Fitting a nanobody to a winged helix-turn-helix domain

A lysine on one of the target's helices lies among the side chains of a nanobody loop and forms a hydrogen bond with that loop's backbone. The target is a winged helix-turn-helix domain-containing protein from unclassified Elusimicrobiota. All structures and outcomes here are computed, with nothing measured experimentally.

Target sequence: MEEDIGKTAGTIWNYLNQNGPVKTIKLKSELGISNTAMFMALGWLSRENKIVITESGHSFNISLKSE

Starting nanobody: QVQLVESGGGLVQAGGSLRLSCAVSGRTRSIKVYGWFRQAPGKEREFVAGILVIDGITYVADSAKGRFTISRDNAKNSVYLQMDSLKPEDTALYYCAAAKRINLDRIRDDDDYDYWGQGTQVTVSS

Residues are numbered sequentially along each chain, not by an antibody scheme. The binder's CDR2 loop covers that lysine, Lys7, and follows the helix to Gln18. Its CDR3 loop meets the target from Leu31 to Ser34 and also reaches Asp4. Each mutant is built on the best design so far, and its substitutions are kept only if it improves on that design.

Q: What does Y59L do in CDR2?

A: It comes out far behind in the prediction. Binder Tyr59 rests against target Lys7, and with leucine the complex has no reliable modelled arrangement. The tyrosine ring may support the long lysine side chain in a way that branched leucine cannot.

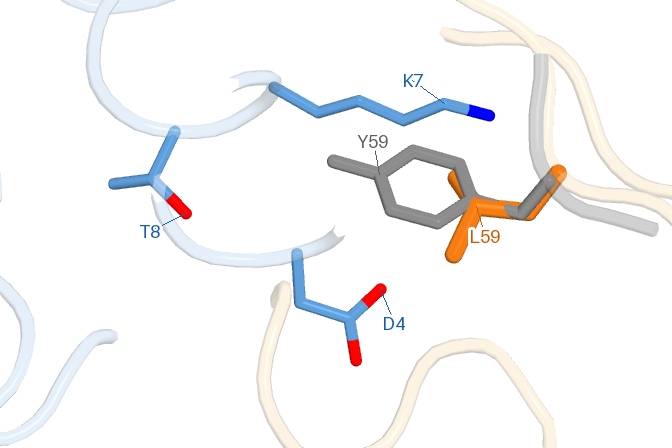
Y59L near target Asp4, Lys7 and Thr8, with the old side chain in gray, the new one in orange and target residues in blue. Here and below, any dashes link polar atoms that lie close in one sampled model; some don't hold up in repeat predictions, and the text doesn't count them.

Q: How does I54L fare in the same loop?

A: It is predicted to boost binding and is kept. Like isoleucine, binder Leu54 lies against target Tyr15 and hydrogen bonds through its backbone to Gln18. The partners are unchanged, so moving the side chain's branch point may simply improve the fit against the ring.

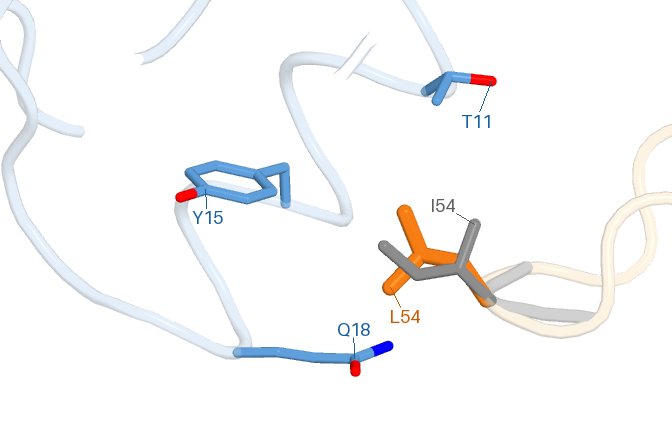
I54L beside target Thr11, Tyr15 and Gln18.

Q: What about D105E in CDR3?

A: This mutant outperforms in silico, and Glu105 carries forward. The binder residue keeps its backbone hydrogen bond to target Gly32 and its contact with Ile33, while trading a hydrogen bond to the Ser34 backbone for packing against that serine. The longer acid may reach along this loop more comfortably.

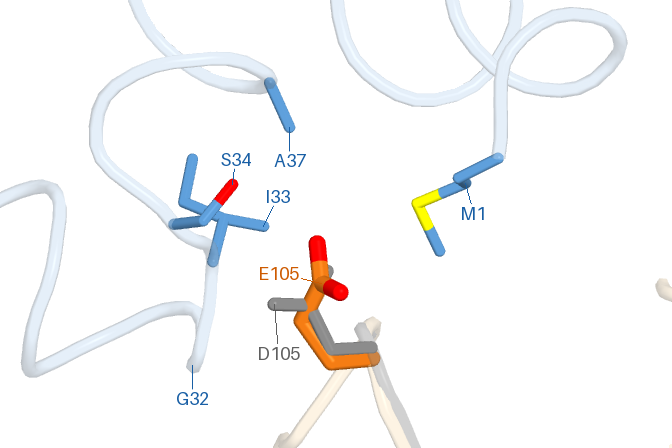
D105E with target Gly32, Ile33 and Ser34.

Q: What happens with R101K, also in CDR3?

A: The prediction is essentially unchanged, so arginine stays. Both side chains are positive, and neither holds a lasting contact with the target.

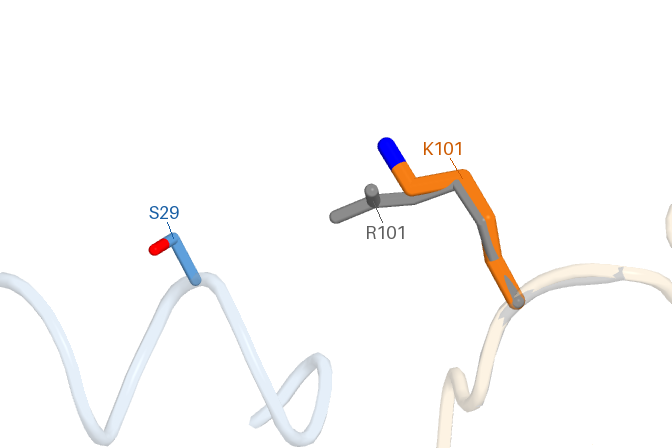
R101K with target Ser29.

Q: How does CDR2 respond to L54Q+D55S+T58S+Y59H?

A: The mutant underperforms badly in silico and cannot be placed with confidence. The replaced residues had engaged target Lys7, Thr11, Asn14, Tyr15 and Gln18. Smaller or more polar side chains may cover this helix poorly, though no single substitution can be blamed.

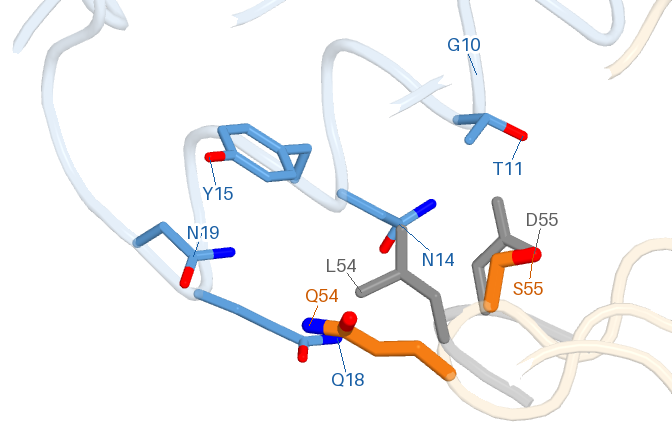
L54Q+D55S laid onto the earlier design's pose, near target Thr11, Asn14, Tyr15 and Gln18.

Q: What comes of V33T+R101K+D111S+D112A, across CDR1 and CDR3?

A: It comes out ahead in the prediction, and all four substitutions are kept. None of these positions steadily touches the target before or after, and binder Leu104 loses its packing against target Leu31, so contacts do not explain the gain. Removing two negative charges might alter loop shape or electrostatics, but the credit belongs to the set.

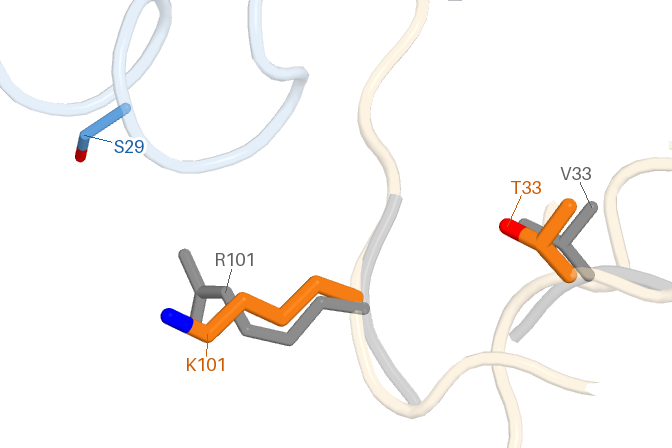
R101K+V33T, with target Ser29.

Q: What is the effect of L104G in CDR3?

A: It is predicted to diminish binding sharply. Binder Leu104 sits against target Ile33 and makes backbone hydrogen bonds with Leu31 and Gly32, whereas glycine only grazes them. The binder also loses the bonds from Leu54 to target Gln18 and from Glu105 to target Gly32, along with Asp55's packing on target Thr11. Leucine probably steadies a backbone that glycine leaves too flexible.

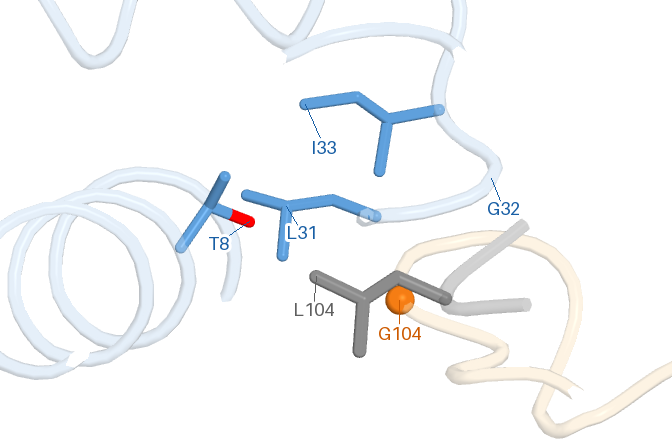
L104G among target Thr8, Leu31, Gly32 and Ile33.

Q: Where does D55E+Y59W+I102N+R108P land?

A: Far behind in the prediction, with no dependable pose. Besides changing CDR2's helix contacts, it replaces binder Ile102, a hydrophobic partner for target Leu31, and Arg108, which forms a salt bridge with target Asp4. Any of these changes could contribute.

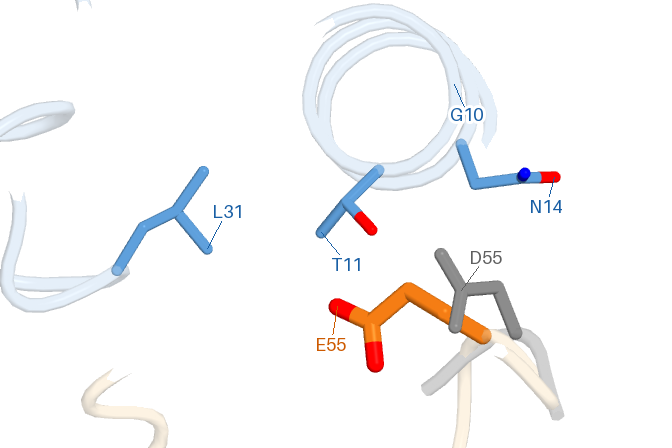
D55E placed on the earlier design's pose, with target Gly10, Thr11, Asn14 and Leu31.

Q: What does K100R change in CDR3?

A: The mutant comes out about level in silico and is not kept. Neither residue steadily engages the target. Binder Glu105, which by now has regained the hydrogen bond to the target's Ser34 backbone, loses it here at little apparent cost.

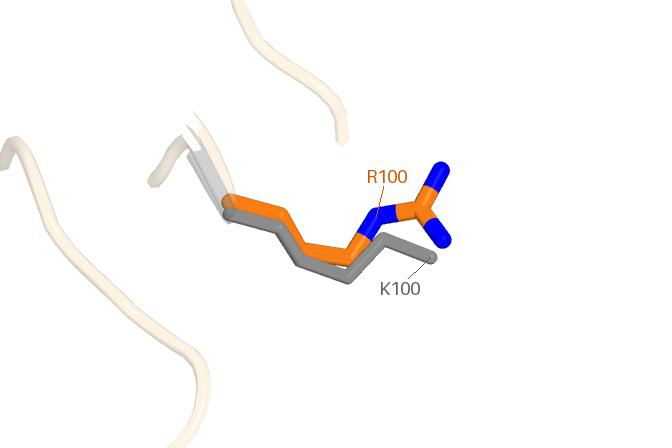
K100R, with no target residue close enough to draw.

Q: And S30N in CDR1?

A: Predicted binding holds roughly steady, so serine remains. One small polar residue replaces another, and neither has a persistent partner on the target.

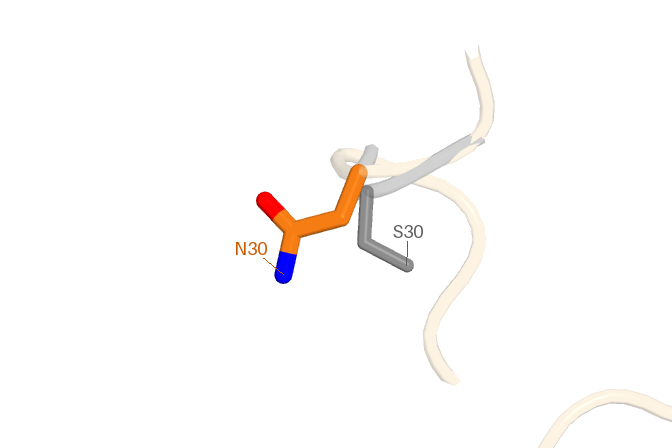
S30N, with no target residue within drawing range.

Q: How does L54Q+D55W+Y59W+R108D perform?

A: It underperforms heavily in silico, and its placement is uncertain. Tryptophans add bulk where the binder met target Lys7, Thr11 and Asn14, while an acid replaces the positive partner of target Asp4. Crowding and charge repulsion are both plausible, but cannot be separated.

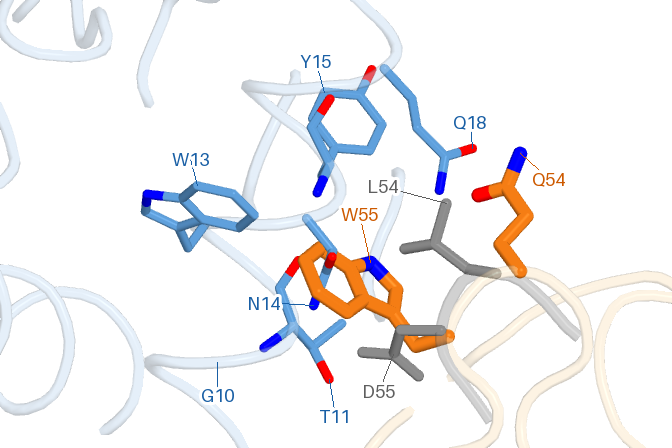
D55W+L54Q overlaid on the earlier design's pose, near target Thr11, Trp13, Asn14, Tyr15 and Gln18.

Q: What follows from N103Y in CDR3?

A: The substitution is predicted to diminish binding greatly. Asparagine and tyrosine both only brush target Leu31 and Gly32, and binder Leu104 even regains its packing against Leu31. The contacts do not account for the loss. Asparagine may favor a loop shape that tyrosine does not.

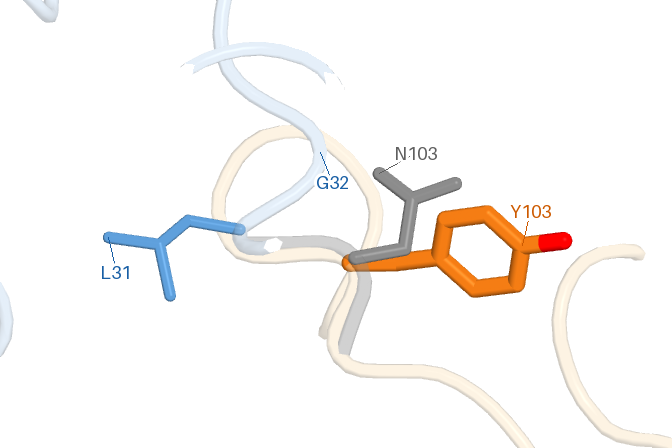
N103Y beside target Leu31 and Gly32.

Q: What is the result of D55L+L104A+E105L+R108T?

A: It falls far behind in the prediction, without a trustworthy pose. The set removes side chains that bonded to target Thr11, Ser34 and Asp4, and shortens the leucine against target Ile33. Lost polar pairing and lost packing could both matter.

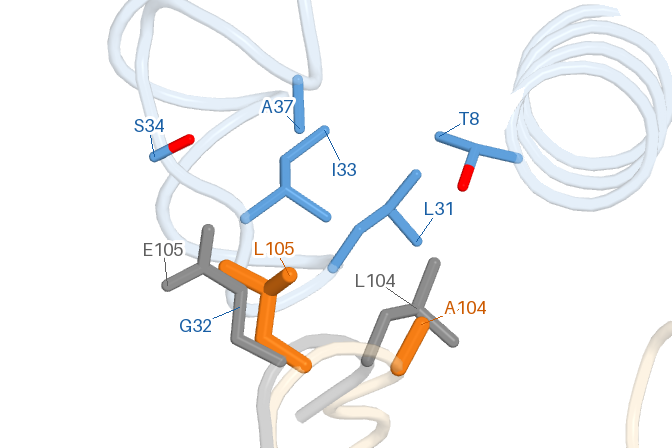
E105L+L104A set on the earlier design's pose, with target Leu31, Gly32, Ile33 and Ser34.

Q: What does Y59L do on the current background?

A: It again underperforms by a wide margin in silico. Without binder Tyr59 against target Lys7, no convincing arrangement emerges. The substitutions kept since the earlier attempt do not appear to compensate.

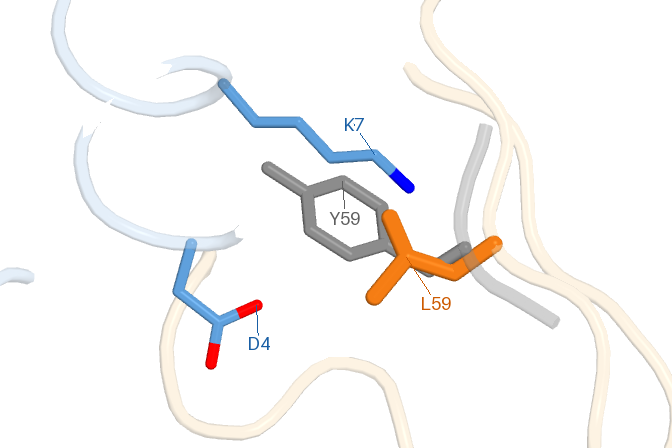
Y59L with target Asp4 and Lys7.

Q: How does D55I fare in CDR2?

A: It is predicted to diminish binding severely, leaving the pose unresolved. Binder Asp55 hydrogen bonds to target Thr11 and nestles against Thr11 and Asn14. Isoleucine's side chain cannot make that bond, which suggests a need for aspartate's particular reach and polarity.

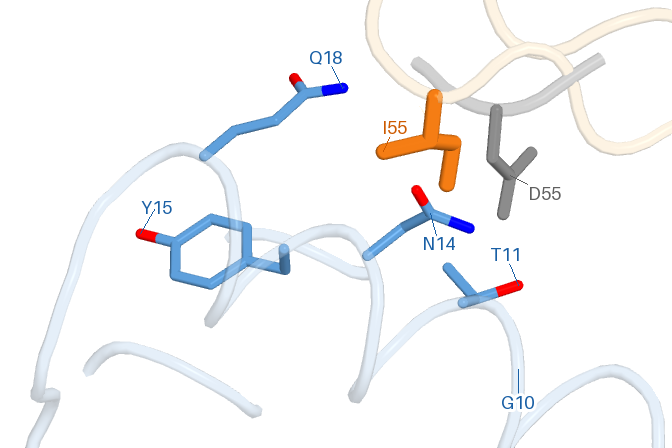
D55I near target Gly10, Thr11 and Asn14.

Q: What happens with L54Y+T58P+L104G+R108N?

A: The mutant comes out far behind in the prediction and has no well-defined placement. The original residues met target Tyr15, Gln18, Lys7, Asp4 and the stretch from Leu31 to Ile33. L104G is already costly alone, and proline might distort the binder backbone that bonds to Lys7, but their shares here are unknown.

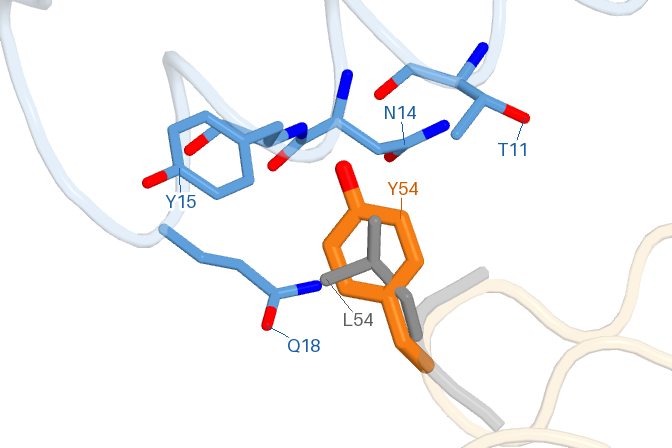
L54Y laid onto the earlier design's pose, beside target Thr11, Asn14, Tyr15 and Gln18.

The best design overall carries V33T+I54L+R101K+D105E+D111S+D112A. It comes out far ahead of the starting nanobody in the prediction, with moderate confidence in its modelled interface.

Final nanobody: QVQLVESGGGLVQAGGSLRLSCAVSGRTRSIKTYGWFRQAPGKEREFVAGILVLDGITYVADSAKGRFTISRDNAKNSVYLQMDSLKPEDTALYYCAAAKKINLERIRDDSAYDYWGQGTQVTVSS

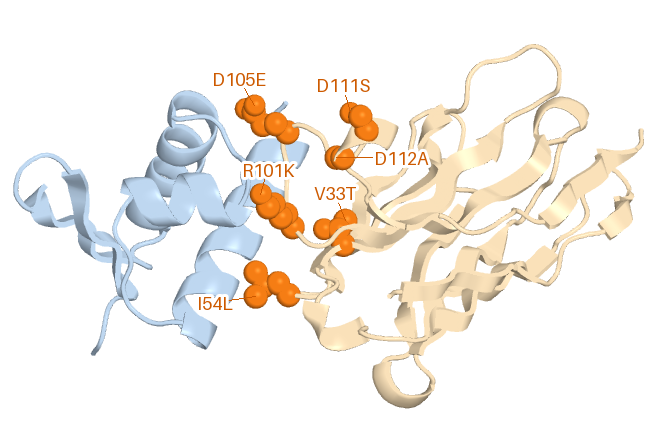
The final complex, with the target in pale blue, the binder in pale orange and side chains that differ from the start as orange spheres.

Along the target helix, the predictions favor binder Leu54 against Tyr15, the short acidic Asp55 at Thr11 and Asn14, and the ring of Tyr59 against Lys7. At the target loop, they favor hydrophobic Leu104 against Ile33 and the longer acid Glu105 beside Ser34, both held to Gly32 by backbone hydrogen bonds. Binder Leu52, Ile57 and Ile102 add packing, and Lys65 and Arg108 pair with target Glu3 and Asp4 respectively, though none is tested alone.

The predictions argue against leucine at binder position 59, isoleucine at 55, glycine at 104, tyrosine at 103, and replacing several contact residues at once. They favor small changes of shape that preserve the chemistry at the interface, with more freedom at positions that do not touch the target.